Interviewer: The target is ribonuclease T2 from Smittium culicis, or possibly one domain of it: MFTVHGLWPDHCDGTFEPVTCDASRNYQNVEEILKLRDPALYQQMRLYWPSFTTNSDFWQHEWYKHGTCLNVVNPECISNYQQYDDMILFFKQTMELAKKYDIYNALKKEGIVPGNTYKKEDMVNALFKQLGIRVVPRCRNNVLTEFWSYFDLYGNNVYVPRVPDYNPTDCANILYPEKTLAFKCPPSN

The starting minibinder is: MTEEELFAQLDNPEILAYMRKLYRLAKKQGLNPDMTFEEFKKQQVKEFLEEEAADDDGRDYDYDDEQAFARFYNTLFGSAAFIMIR

Co-folded model of the target and the binder:
């Protein structure tokens, strides 16, 4: 399964806030908060949203820069708000997207597997066929790094795929690498 | 972190072995056929740092060497980002 980078609320013109939408909500000790408040979510994020070094710092960055811009999780939008419910809900919605749109399995169903090179359009078309998402592949020197997928949000939690507003000309031929390094997450005892 | 500092921090044998595997696979498949392994490694670091700088607001950030290395490492497996209009 592909790991999660994040959920990024952008402006309608495709721009984004450079630092944060709300400096007052820079929550600290994010890993410990998740362990206490939602241990099931915490365990999922350890598996599918890992950092090579420090999960807490990575998750805090994604919350502060991006999660504070997701208006539907703002405290005033949450019935019976308890401290950190906004951040917890942001992470929950992100993890639900990642589970719903399993890129690895979708590519595999189309015969697109790690260790080979594919045309960008073949990977994009395969994911549209299997998942109904239109992705933008990102590469570093022709090696696949990420897929970016695009959504509109209706109501509080209905994410509907949309056409990307970014169409780069790079990454025409994509080396799809094998996943042969393990993340250094500690195992559950 | 500068390009040179990140490059120097990539002495981790596991990371180097994986980058050599990527390089050999890319070369076998006709990607970047004239590139040496050292050029491949340098280009990976350079492009990563350019991507990270584009994500900043233009402030001088001291990226922690461990954080920069961790993000570089995390992208070697492919990841997913979800973008929505707010």

Where does it sit?

Designer: Its C-terminal strand pairs between two target strands, around W8 and F147 to F151, while its helices cover target R140 to V143 and reach F52. All structures and binding effects here are computed estimates that experiments would have to confirm.

Interviewer: What do E51Q, in helix 3, and G78S, in the loop before the strand, do?

Designer: Together they are predicted to stabilize the complex, and become the running best. Position 51 trades a salt bridge with target R140 for a hydrogen bond to the target's C139 backbone. Serine bonds to target T3 and rests against F183, where glycine made little contact. The pose also shifts, so credit is unclear.

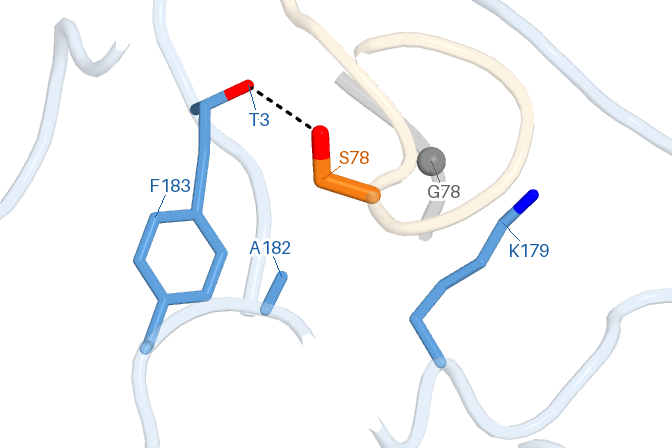
G78S near target T3 and F183, with the old binder overlaid on the new pose: old side chain gray, new orange, target residues blue. The close-ups each come from a single predicted structure, whose polar contacts are dashed; some don't hold up in repeat predictions, and the text doesn't count them.

Interviewer: And M84V, in the strand?

Designer: This too is predicted to stabilize the complex, and it is kept. Methionine lay against target W8 and Y150; valine meets L7, P9, F151, L153 and Y159. Its backbone partners also change, suggesting that the strand slips in register. Branched valine generally suits strands.

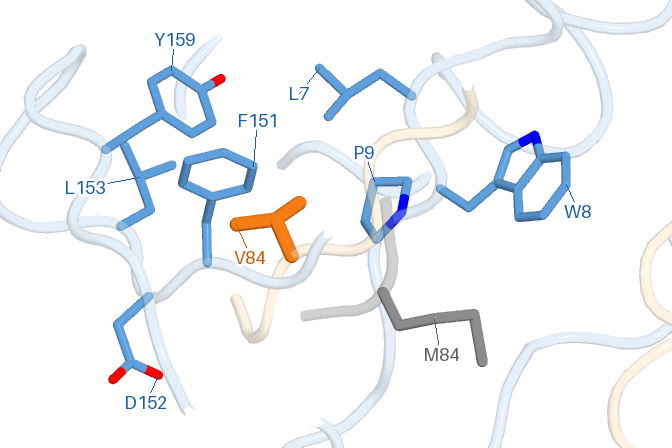
M84V near target L7, P9 and Y159, with the old binder overlaid on the new pose.

Interviewer: What about S79T and A80E, where the strand begins?

Designer: The pair is predicted to stabilize the complex and is carried forward. The positions swap backbone partners: 79 now pairs with target T3, and 80 with T145 and F147, implying another register shift. Threonine gives up serine's bond to target E146 but nestles against F2 and L144, which may offset placing glutamate near the similarly charged E146.

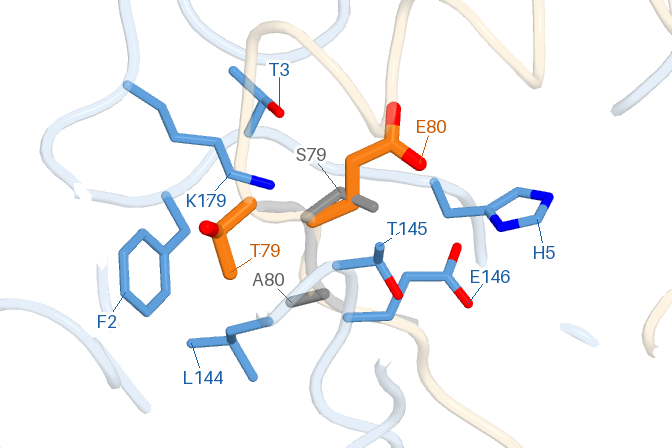
S79T and A80E with target F2, T3, L144 and E146.

Interviewer: How do L22F in helix 2, G58A in the long loop and R71M in helix 4 fare?

Designer: They are predicted to destabilize the complex and are dropped. Phenylalanine adds contact with target K179, and alanine stays peripheral. Methionine loses arginine's hydrogen bond to target H5, salt bridge with E146 and packing against F58, a plausible but unisolated cause.

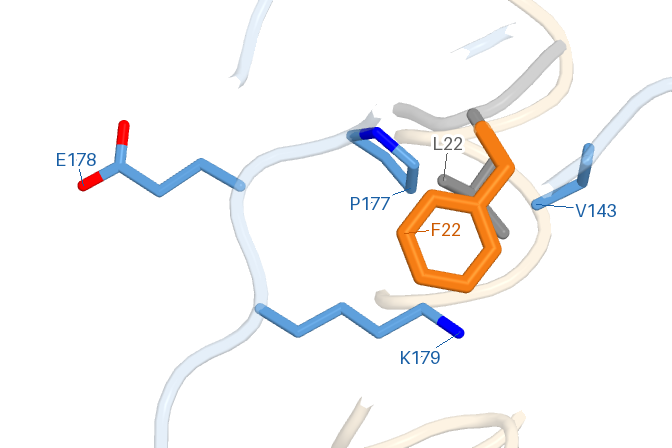
L22F with target V143, P177 and K179.

Interviewer: And Y61D, in the long loop?

Designer: Predicted stability is essentially unchanged, so the running best stays. Tyrosine had no steady contact. Aspartate bonds to target H61 and H66 and forms a salt bridge with K65, but nearby target E62 may repel it.

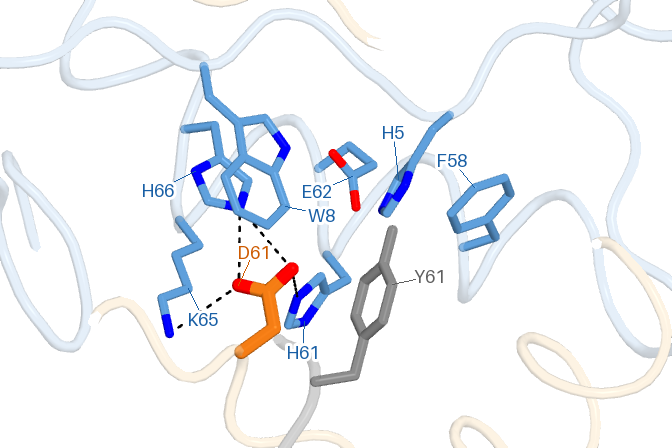
Y61D with target H61, E62, K65 and H66.

Interviewer: What comes of D55E in that loop, Y73L in helix 4 and F82L in the strand?

Designer: The combination is predicted to stabilize the complex and becomes the running best. Position 55 loses its links to target R138 and Y166, while 73 still touches target F52. L82 keeps phenylalanine's contacts with target H5, W8 and W148 and adds G6. These contacts do not clearly explain the gain.

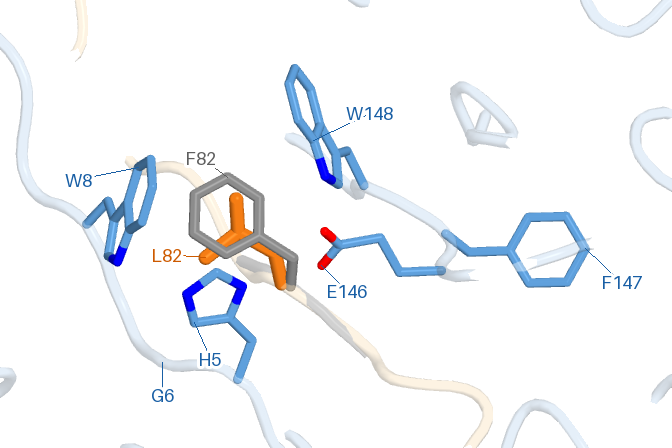
F82L with target H5, G6, W8 and W148.

Interviewer: And Y23W in helix 2 with I85V in the strand?

Designer: The prediction hardly moves, and neither is kept. Neither aromatic at 23 steadily touches the target. Valine retains isoleucine's contacts with target L7, P9 and Y159 and adds F151 and L153, so either branched hydrophobe seems to fit.

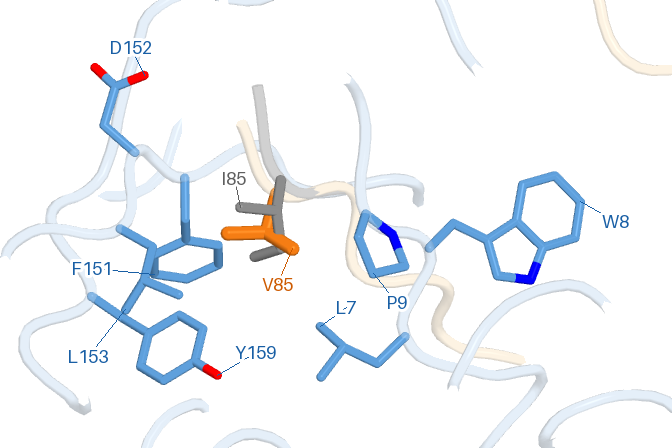
I85V with target L7, P9, F151 and Y159.

Interviewer: What does S78Q do before the strand?

Designer: It is predicted to leave stability about the same, so serine stays. Glutamine replaces the bond to target T3 and contact with F183 by packing against T3 and K179. Serine's hydrogen bond therefore looks dispensable.

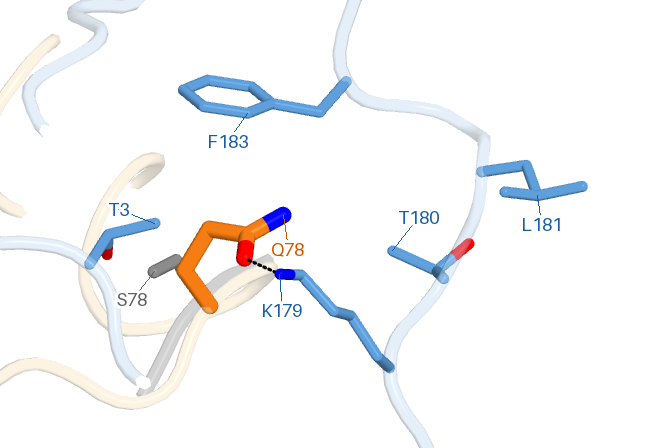
S78Q with target T3, K179 and F183.

Interviewer: How about L31I after helix 2, F48A in helix 3 and R86S at the C-terminus?

Designer: These are predicted to destabilize the complex greatly, and are discarded. Isoleucine loses target T117, and alanine offers target R140 less surface. Serine bonds to target D152 and R162 but forfeits arginine's salt bridges with D10 and D165. Any of these could contribute.

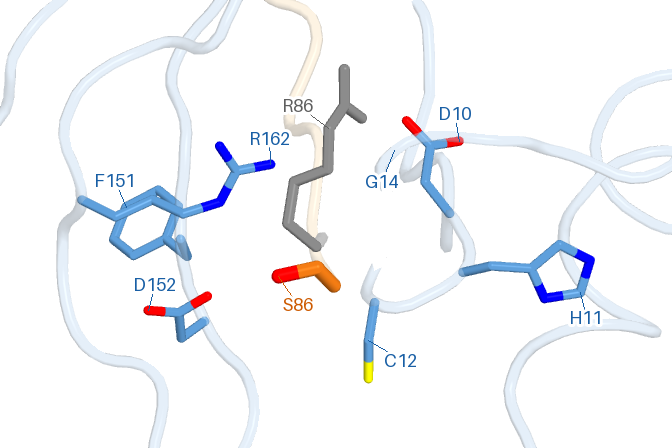
R86S with target D10, D152 and R162.

Interviewer: And L82A, in the strand?

Designer: No real change in stability is predicted, and leucine stays. Alanine loses target H5 and G6 but keeps W8, W148 and the backbone pairing with F147 and S149. Pairing apparently matters more here than bulk.

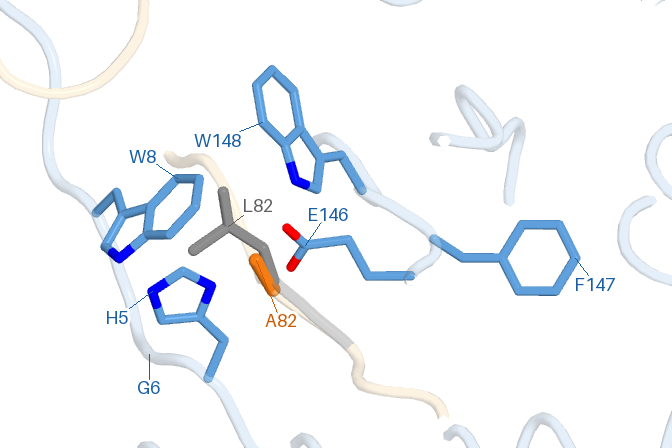
L82A with target H5, W8 and W148.

Interviewer: What happens with F72P, in helix 4?

Designer: It is predicted to destabilize the complex severely and is dropped. Phenylalanine lay against target R140, whereas proline touches F52, and binder Q44 loses a bond to R140. Lacking a backbone NH, proline probably disrupts the helix too.

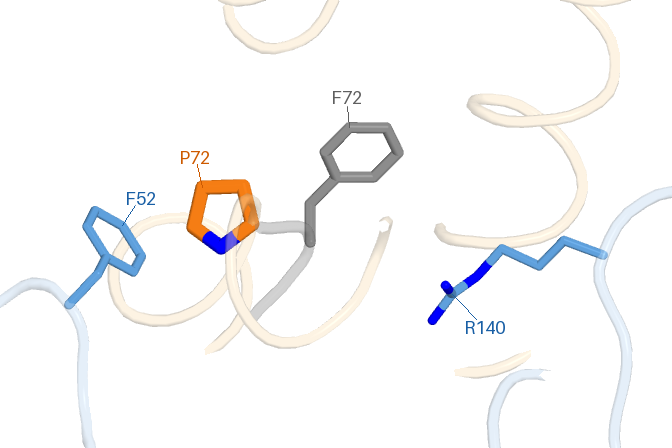
F72P with target F52 and R140.

Interviewer: And L76N, in the same helix?

Designer: This substitution is also predicted to destabilize the complex sharply, so leucine remains. Both residues only graze target R140, so direct contacts explain little. Leucine may support the binder's own packing, since binder F40 and Q44 lose target contacts without it.

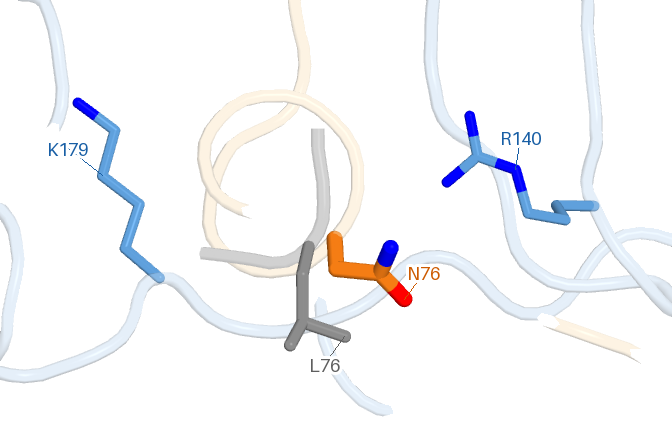
L76N with target R140 and K179.

Interviewer: What about L73N, also in helix 4?

Designer: Its predicted effect is neutral, and it is not kept. Asparagine touches target F52 just as leucine and tyrosine do, suggesting this position need not be hydrophobic.

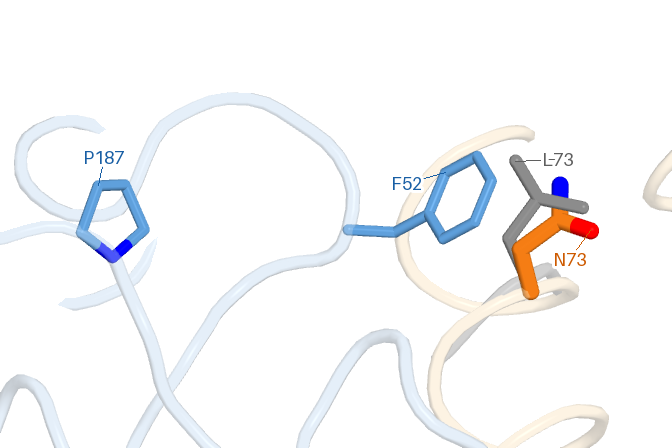
L73N with target F52 and P187.

Interviewer: How do the strand substitutions A81Y and V84I compare?

Designer: They are predicted to roughly match the running best, which stays. Tyrosine reaches target A98, Y101, I103 and F147 and bonds to S149, where alanine offered only backbone pairing. Isoleucine adds target W148 to valine's Y150. The extra contact brings no evident benefit.

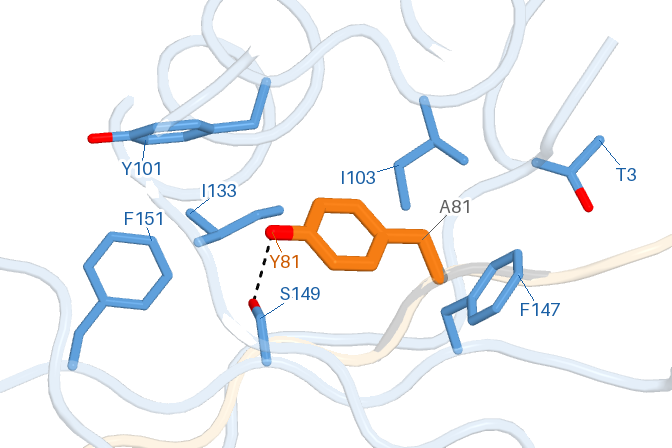
A81Y with target Y101, I103, F147 and S149.

Interviewer: And D57R with R59Y, in the long loop?

Designer: Predicted stability holds level, and both are set aside. Position 57 leaves target W148 for W8, F16 and a salt bridge with D10, while 59 moves from target W8 to H61. The loop seems able to exchange partners at little cost.

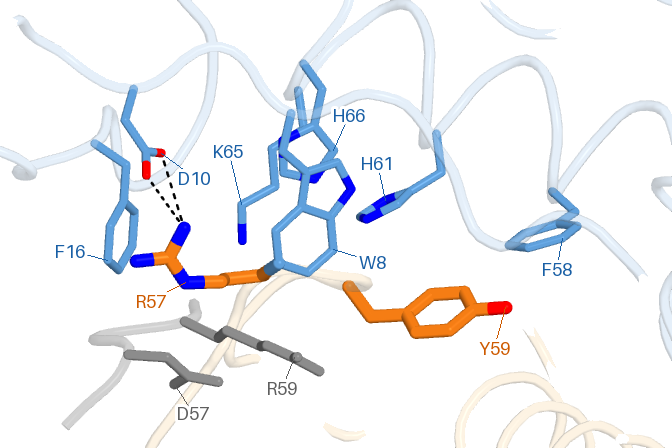
D57R and R59Y near target W8, D10 and H61, with the old binder overlaid on the new pose.

Interviewer: What of L31Y after helix 2 and Q43N in helix 3?

Designer: They are predicted to destabilize the complex and are dropped. Tyrosine adds target N173, and asparagine still touches target N141. However, binder Q29 and N32 lose hydrogen bonds to target T117 and N141, so reshaping position 31 may disturb its neighbours.

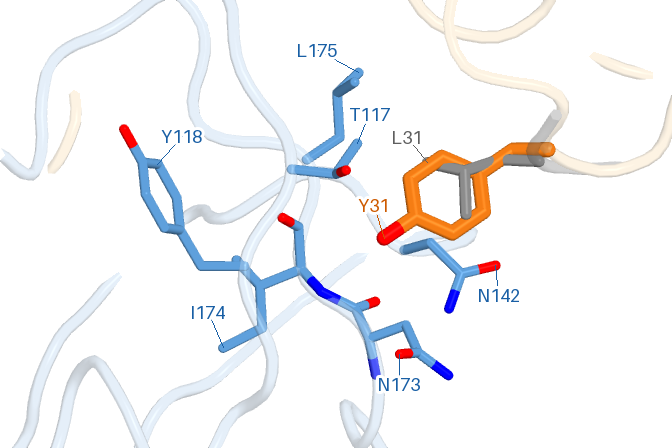
L31Y with target T117, N142, N173 and L175.

Interviewer: And D57S in the long loop, with R71H and L76F in helix 4?

Designer: The trio is predicted to destabilize the complex heavily and is discarded. Serine loses target W148. Histidine, like methionine earlier, loses the hydrogen bond to target H5 and contact with F58. Phenylalanine scarcely meets the target and might fit the binder's interior poorly. This trial cannot separate their effects.

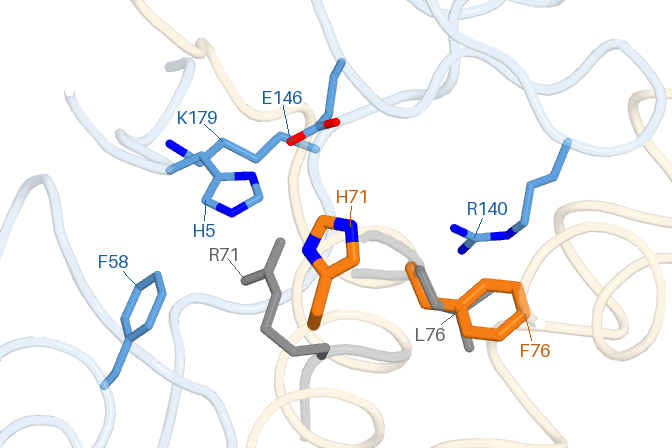
R71H and L76F with target H5, F58 and R140.

Interviewer: What do T79D and E80P do at the strand's start?

Designer: They are predicted to destabilize the complex, so neither is kept. Aspartate gains a salt bridge with target K179 but loses L144. Proline removes the like charge beside target E146, yet cannot donate a backbone hydrogen bond, and pairing with T145 disappears. Those losses may outweigh the improved charges.

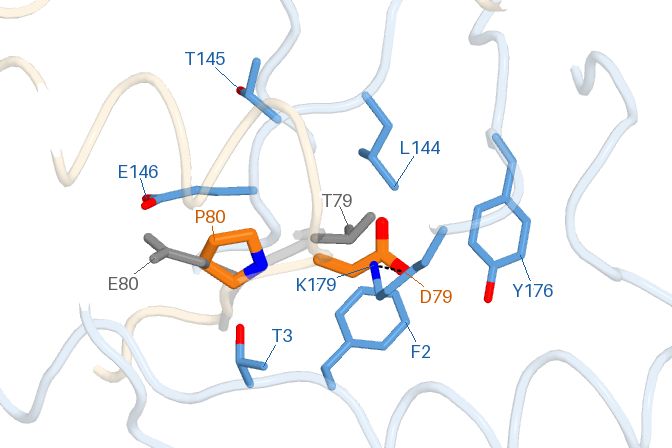
T79D and E80P with target L144, T145, E146 and K179.

Interviewer: Which design comes out best overall?

Designer: The one from the sixth trial, carrying E51Q, D55E, Y73L, G78S, S79T, A80E, F82L and M84V. It is predicted to form a far more stable complex than the starting design, with a confidently modelled interface.

Its sequence is: MTEEELFAQLDNPEILAYMRKLYRLAKKQGLNPDMTFEEFKKQQVKEFLEQEAAEDDGRDYDYDDEQAFARFLNTLFSTEALIVIR

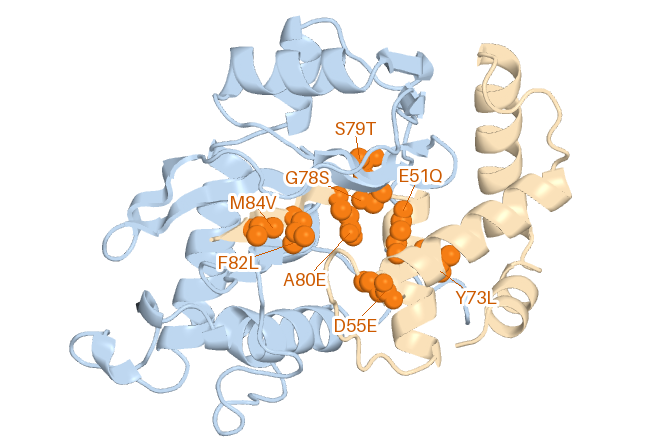
The final complex, with the target pale blue, the binder pale orange and side chains that differ from the start as orange spheres.

Interviewer: So what does this target want from a binder?

Designer: The predictions favor unbroken backbone pairing from binder positions 79 to 86, with threonine at 79 against target F2 and L144, and branched hydrophobes at 83 to 85 near target L7, Y150 and Y159. They favor keeping F72 and L76 in helix 4. Less certainly, since those substitutions came in groups, they favor R71 beside target H5, R86 between target D10 and D165, and L31 within the helical contacts around target T117 and N141.

Binder positions 73, 78 and 82 tolerate some variety, and added contacts in the long loop bring no predicted gain. The predictions argue against proline at 72, asparagine at 76 and, more tentatively, anything that costs the strand a backbone hydrogen bond.